The target is a 4Fe-4S ferredoxin iron-sulfur binding domain protein from Bacillaceae.

Target sequence: MDHYHFIIQADRCVACYACRAACFQENRRSPGDLPRRSVSEQAGESGRPVYLSMACNHCQNPVCVSICPHNNYTKRRDGIVVHDDTHCEGCKLCAEACPFQAPQYNPVTEKVDKCHFCHERLDDGQSPVCVDACPTDALTYAKMPVTAQPGYRYPGNDVPISRFTEPAIVIKHRQPSVNPYRSGGVR

Starting minibinder sequence: MEELIKKAIYGLIISFFYAKSKNNKELYKQYKIVKKKFREAFENNGSEEEYKKILKLIIKALKQ

Computation, not experiment, underlies every structure and every effect on binding described here.

## Variant 1: K22E/K35P

Problem: Binder K22 forms a salt bridge with target E26, and binder K35 hydrogen-bonds to the target backbone at V131, D132 and C134. Is K22E/K35P predicted to bind better or worse than the baseline, here the starting design?

Solution: Far worse, so the baseline stays. No reliable pose emerges. Glutamate probably repels target E26, while proline cannot make lysine's hydrogen bonds and may distort binder helix 2.

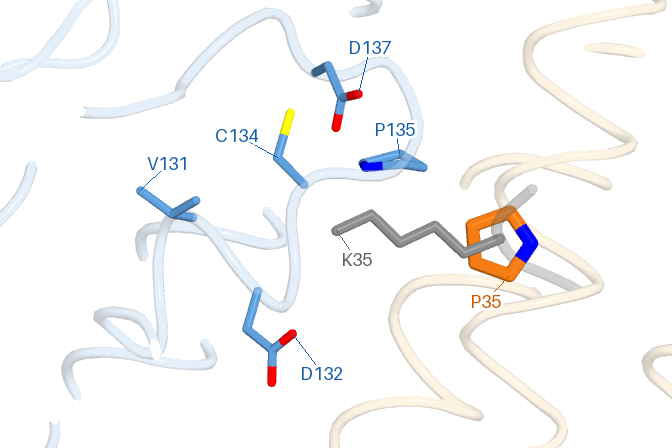
K35P laid onto the earlier design's pose near target V131, D132 and C134, with the old side chain gray, the new one orange and target residues blue. Here and below, any dashes link polar atoms that lie close in one sampled model; the text goes by what most predictions agree on, which may be fewer bonds.

## Variant 2: A8K/F42Y

Problem: Binder A8 grazes target V14, A15 and C16, while binder F42 rests against target R12, V14 and T136. Does A8K/F42Y make the binder less effective?

Solution: Yes, predicted binding drops, and neither substitution is kept. The pose is uncertain, but lysine may crowd the target loop, and tyrosine's hydroxyl may fit poorly where a plain ring sat.

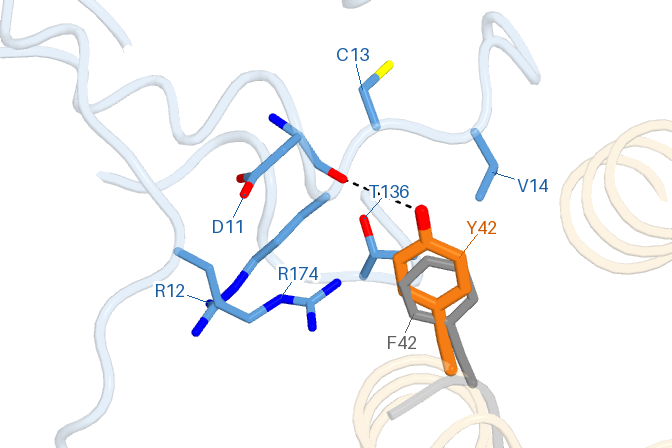
F42Y near target R12, V14 and T136.

## Variant 3: Y31R/F42W

Problem: On binder helix 2, Y31 hydrogen-bonds to the backbone of target D132, and F42 meets target R12, V14 and T136. Is Y31R/F42W affinity-enhancing, affinity-reducing or neutral?

Solution: Affinity-reducing, by prediction, so the baseline holds. New contacts cannot be assigned reliably. Tryptophan may be too bulky, or flexible arginine may fail to reproduce the tyrosine's bond.

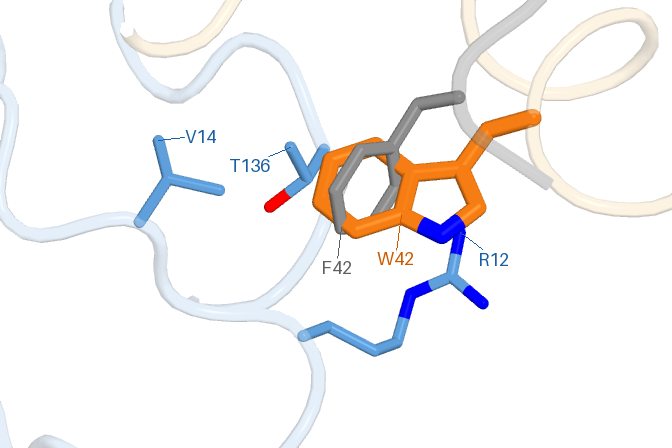
F42W beside target R12, V14 and T136.

## Variant 4: K22E/F42L

Problem: Binder K22 pairs with target E26, and the binder's F42 ring covers target R12, V14 and T136. With K22E/F42L, would the binder hold on more firmly?

Solution: No, far less firmly in the model, and the variant is discarded. It has no dependable pose. Charge repulsion is again plausible, and leucine offers less packing surface than phenylalanine.

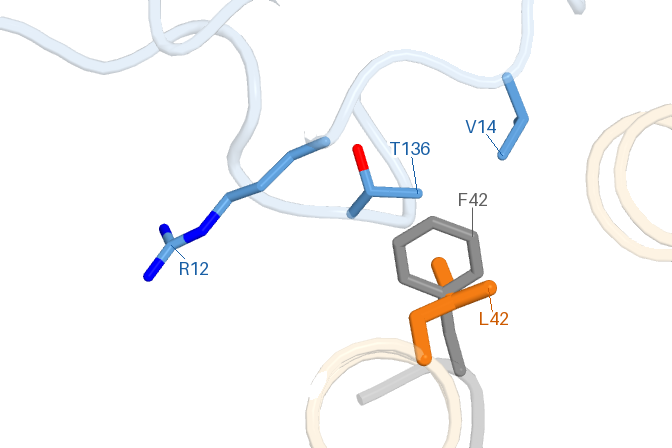
F42L with target R12, V14 and T136.

## Variant 5: K7E/R39Y

Problem: Binder K7 lies against target V14. Binder R39 contacts target T136 and forms a salt bridge with target D137. Should you expect K7E/R39Y to bind better or worse than the baseline?

Solution: Worse; predicted binding drops and the baseline remains. The binder's placement is unclear. Tyrosine cannot keep the salt bridge, and glutamate may be a poor neighbor for nonpolar target V14.

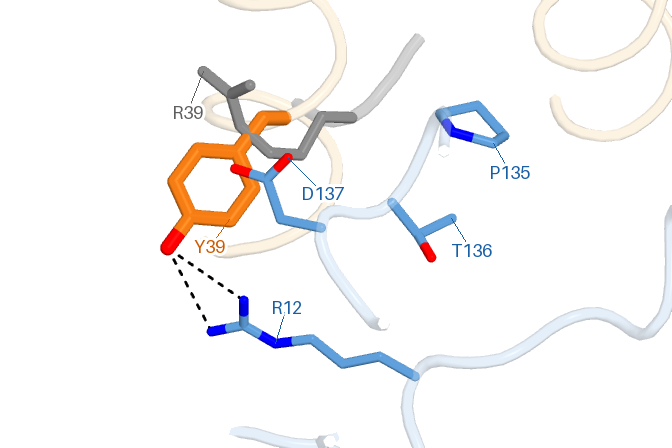
R39Y near target T136 and D137.

## Variant 6: L4V/Y18M/Y31N

Problem: Binder L4 brushes target V14 and Y51. Binder Y18 nestles against target A22, D132 and A133 and hydrogen-bonds to D132, whose backbone also bonds to binder Y31. Does L4V/Y18M/Y31N render the binder less effective?

Solution: Yes, much less effective by prediction, so it is set aside. No trustworthy pose results. Removing both tyrosines probably costs packing and hydrogen bonds around target D132, though each substitution's share is unknown.

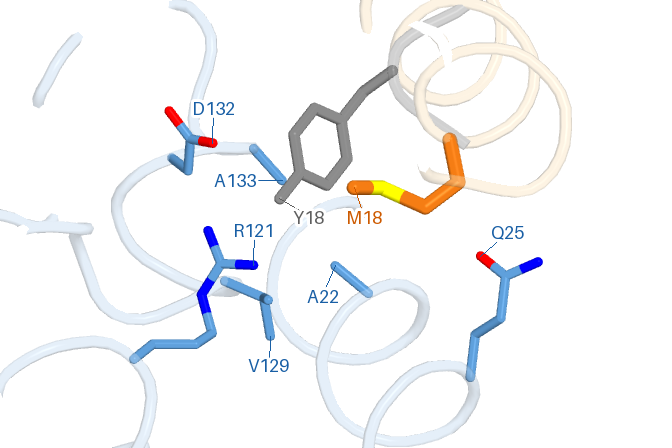
Y18M laid onto the earlier design's pose, near target A22, D132 and A133.

## Variant 7: E3R/A8S/A19L

Problem: On binder helix 1, E3 has no lasting target contact, A8 skims target V14, A15 and C16, and A19 just reaches target Q25. Would you class E3R/A8S/A19L as affinity-enhancing, affinity-reducing or neutral?

Solution: Strongly affinity-enhancing in the model, and it becomes the baseline. Binder S8 hydrogen-bonds to the backbone of target V14 and A15, and binder L19 settles against target A21, A22 and Q25. Binder F38 gains contact with target T136, while binder R3 stays unengaged. A small hydroxyl plausibly suits the target's loop, and a larger nonpolar group its helix, but neither is tested alone.

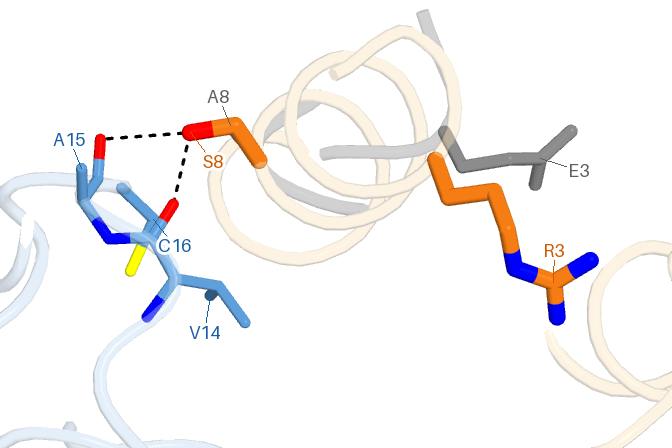
A8S and E3R, with target V14, A15 and C16.

## Variant 8: L12F/Y18Q/F38Y

Problem: Binder L12 grazes target C16, binder Y18 bonds to target D132 beside A22 and A133, and binder F38 leans on target P135 and T136. Would L12F/Y18Q/F38Y grip the target more firmly?

Solution: No, the predicted grip is far weaker, and variant 7 remains the baseline. The pose is unresolved. Glutamine may lose the tyrosine ring's packing, while the two enlarged side chains may crowd the target's loops.

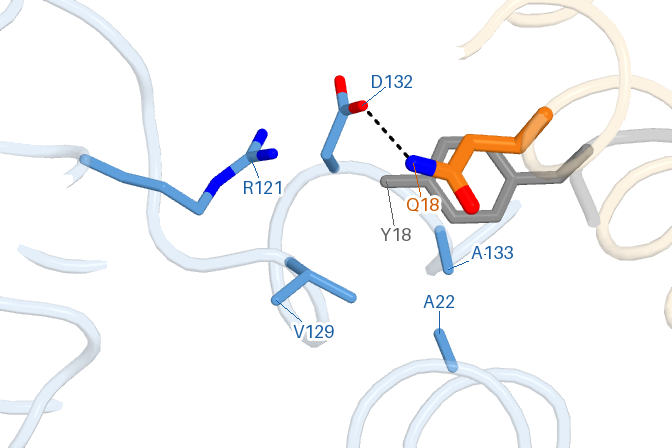
Y18Q among target A22, V129, D132 and A133.

## Variant 9: K7L/V34I

Problem: Binder K7 rests on target V14, and binder V34 has no persistent target contact. If you are considering ordering K7L/V34I, should you expect better or worse binding than the baseline?

Solution: Far better, by prediction, and both substitutions carry forward. Binder L7 still contacts target V14, and binder I34 remains unengaged. Leucine is probably a better partner for valine than charged lysine, although isoleucine could contribute within the binder's own fold.

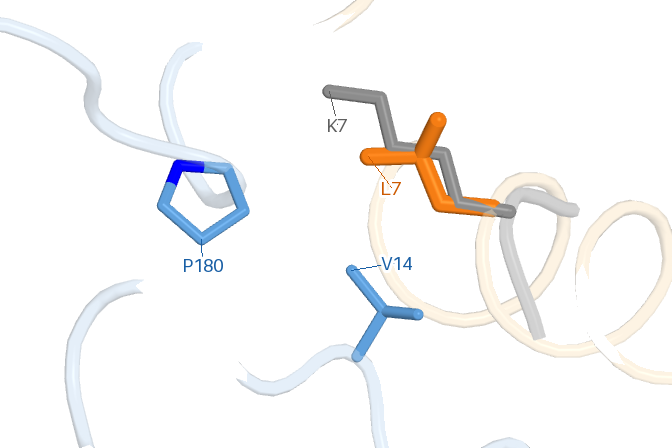
K7L near target V14 and P180.

## Variant 10: L12S/S15G

Problem: On binder helix 1, L12 lightly contacts target C16, and S15 sits against target A18. Does L12S/S15G make the binder less effective?

Solution: No, it is predicted to be more effective and becomes the baseline. Binder S12 hydrogen-bonds to the backbone of target C16, binder G15 only skims target A18, and binder K35 loses its bond to target V131. Smaller side chains may let the helix seat more comfortably, so the new bond need not be the cause.

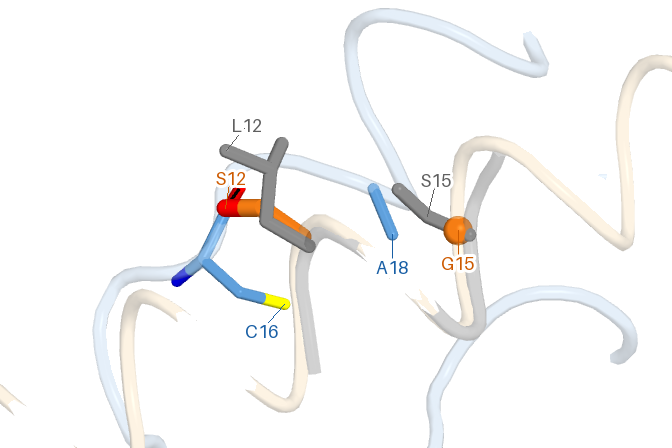
L12S and S15G beside target C16 and A18.

## Variant 11: K32R/R39K/N45G

Problem: Binder K32 and R39 form salt bridges with target D132 and D137 respectively, and R39 also touches target T136. Binder loop residue N45 has no regular target partner. Is K32R/R39K/N45G affinity-enhancing, affinity-reducing or neutral?

Solution: Neutral, as computed, so the baseline stands. Both bridges survive, binder G45 stays free, and binder K35 regains its bond to target V131. Either positive side chain appears adequate for these bridges.

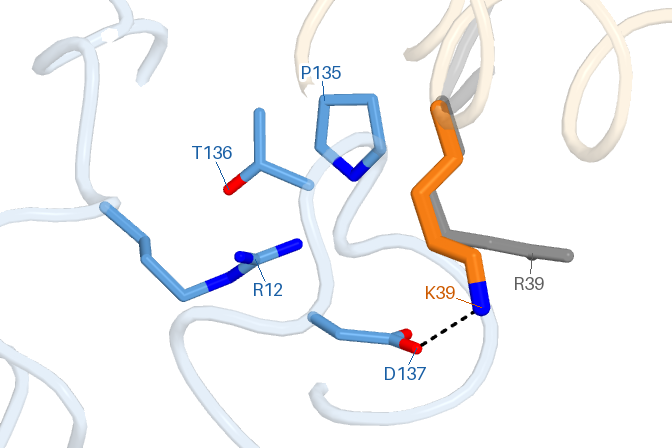
R39K with target T136 and D137.

## Variant 12: R39K/E43D

Problem: Binder R39 contacts target T136 and pairs with D137, while binder E43 lies along target R12 in a salt bridge. With R39K/E43D, would the binder hold on more firmly?

Solution: No, about as firmly as before in the model, and the pair is not adopted. Both bridges persist, though these residues lose their packing against target T136 and R12, and binder K39 nears the like-charged R12. Charge pairing seems to matter more here than side-chain length.

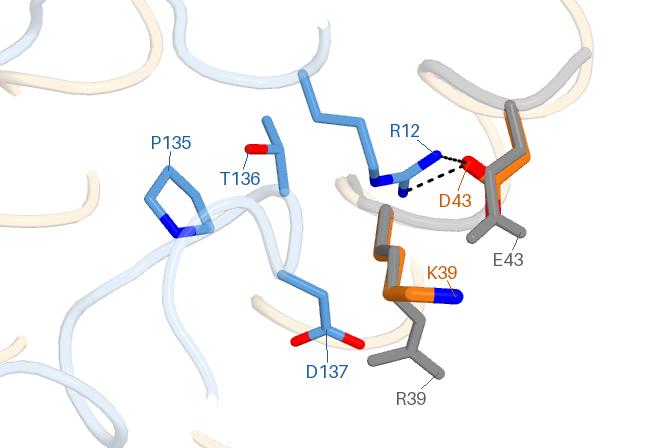
R39K and E43D near target R12 and D137.

## Variant 13: K22M/R39K

Problem: Binder K22 touches target Q25 and pairs with E26, and binder R39 meets target T136 and D137. Is K22M/R39K expected to bind better or worse than the baseline?

Solution: Neither; predicted binding is about the same, and the baseline stays. Binder M22 lies against target Q25, E26 and V129, and binder K39 keeps the bridge to target D137. Methionine's packing may offset the lost charge pair.

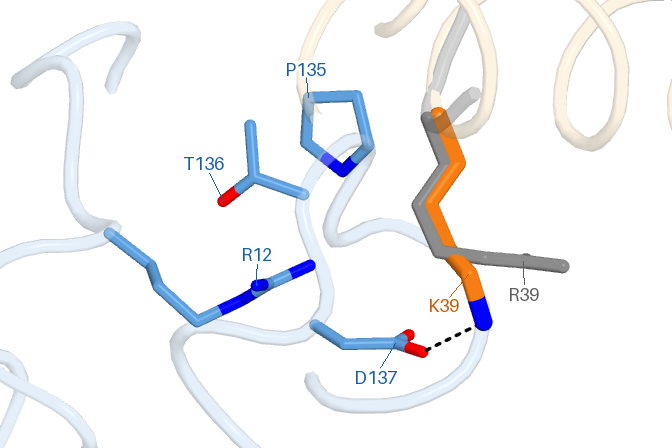
R39K beside target P135, T136 and D137.

## Variant 14: E43D/N44Q/N45G

Problem: Around the end of binder helix 2, E43 pairs with target R12, while binder N44 and N45 lack stable target contacts. Does E43D/N44Q/N45G render the binder less effective?

Solution: No, it is about equally effective by prediction, leaving the baseline unchanged. Binder D43 bridges to target R12 and R174, binder Q44 brushes target V178 and G184, and binder G45 makes a backbone-to-backbone hydrogen bond with that G184. The contacts do not explain why these additions bring no gain.

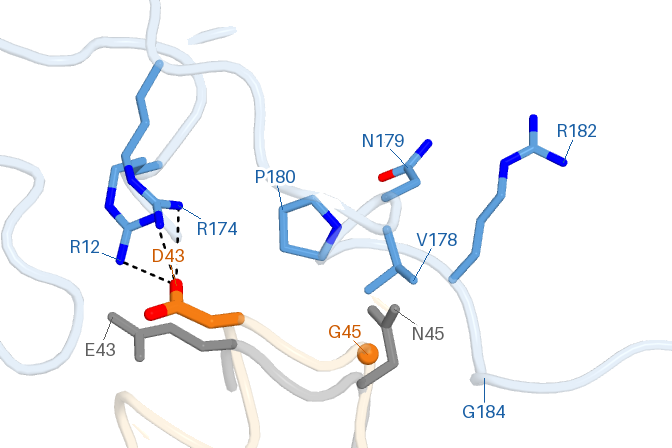
E43D and N45G with target R12, R174 and G184.

## Variant 15: F17L/K25P

Problem: Neither F17 in binder helix 1 nor K25 in binder helix 2 consistently touches the target. Would you call F17L/K25P affinity-enhancing, affinity-reducing or neutral?

Solution: Neutral in the model, and it is not kept. Neither new residue engages the target. Binder K22 leaves target Q25 and nears the positive target R121, while binder K35 gains contact with target P135. Proline is perhaps tolerated because it lies near the start of its helix.

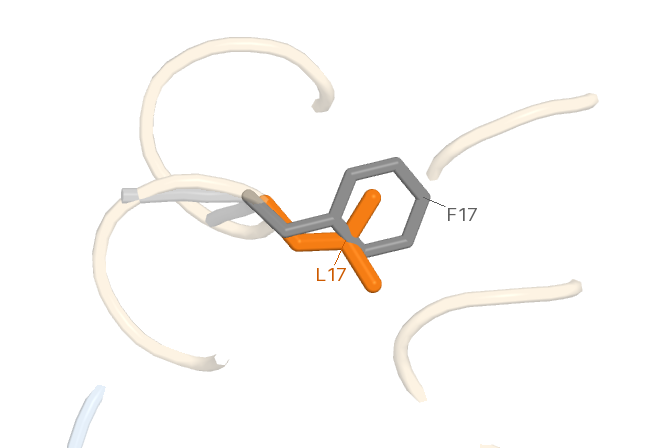
F17L, with no target residue close enough to be drawn.

## Variant 16: N45G/E48D

Problem: Binder N45, in a loop, and E48, in helix 3, make no sustained target contact. Would N45G/E48D give a firmer hold?

Solution: No, the predicted hold is about the same, and the baseline remains. Both positions stay unengaged. Binder S12 loses its bond to target C16, suggesting that this bond is dispensable.

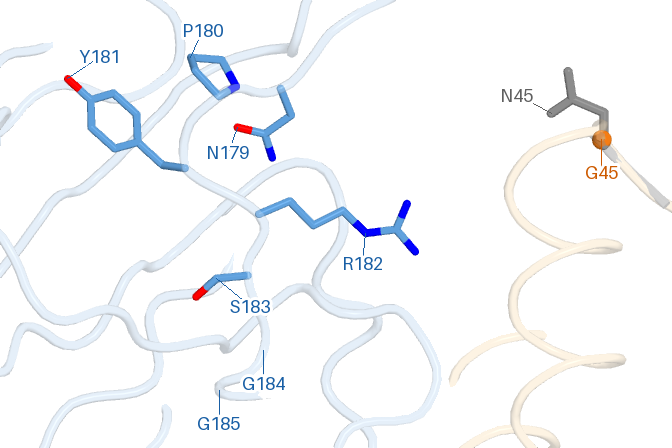
N45G near target residues N179 through G185.

## Variant 17: S8E/Y28H

Problem: Binder S8 hydrogen-bonds to the backbone of target V14 and A15, and binder Y28 both touches and hydrogen-bonds to target D132. Should you expect S8E/Y28H to bind better or worse than the baseline?

Solution: Far worse; predicted binding drops sharply, and the variant is discarded. Binder E8 only grazes the target loop, and binder H28 has no lasting contact. Binder Y18 also loses its bond to target D132, and binder K22 its contact with target Q25. Losing hydrogen bonds at both target loops probably explains the drop.

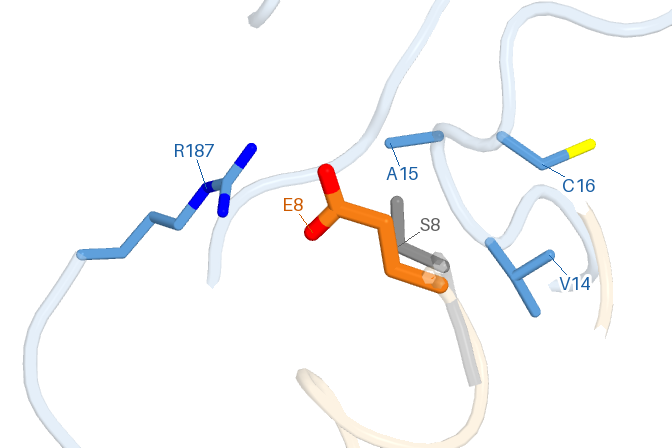
S8E beside target V14, A15 and C16.

## Variant 18: K22M/E48D

Problem: Binder K22 contacts target Q25 and bridges to E26, while binder E48 has no regular target partner. Does K22M/E48D make the binder less effective?

Solution: No, it is computed to be about as effective, and the baseline holds. Binder M22 again meets target Q25, E26 and V129, probably trading charge pairing for packing. The bond from binder S12 to target C16 again disappears without evident cost.

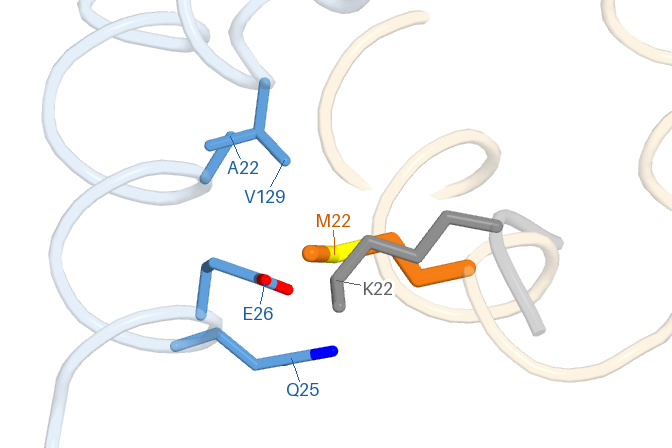
K22M among target Q25, E26 and V129.

## What this target wants from a binder

The best design overall is variant 10, which carries E3R/K7L/A8S/L12S/S15G/A19L/V34I. It is predicted to bind far better than the starting design, with a confidently modelled interface.

Final sequence: MERLIKLSIYGSIIGFFYLKSKNNKELYKQYKIIKKKFREAFENNGSEEEYKKILKLIIKALKQ

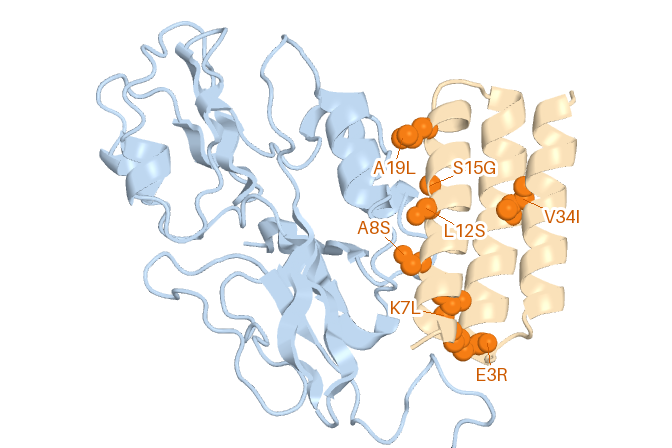
The final complex, with the target pale blue, the binder pale orange and side chains that differ from the start as orange spheres.

On binder helix 1, the predictions favor small residues at positions 8, 12 and 15, facing target V14 through A18, with serine at 8 bonding to the target backbone. On either side they favor leucine, at 7 against target V14 and at 19 against target A21, A22 and Q25. These substitutions arrive in groups, so their individual roles are inferred.

Around target D132, the predictions favor keeping the binder's hydrogen-bonding Y18, Y28, Y31 and K35. Binder I14 and F38 provide nonpolar cover for target P135, and binder F42 does so for target V14 and T136. The modelled salt bridges call for positive residues at binder 32 and 39 and an acidic one at 43, with some freedom in length. Binder position 22 accepts lysine or methionine.

The predictions disfavor variants with long, charged residues at binder position 8, glutamate at 7 or 22, proline at 35, tyrosine at 39, or replacements for the interface aromatics. Extra contacts around binder 44 and 45 bring no predicted benefit.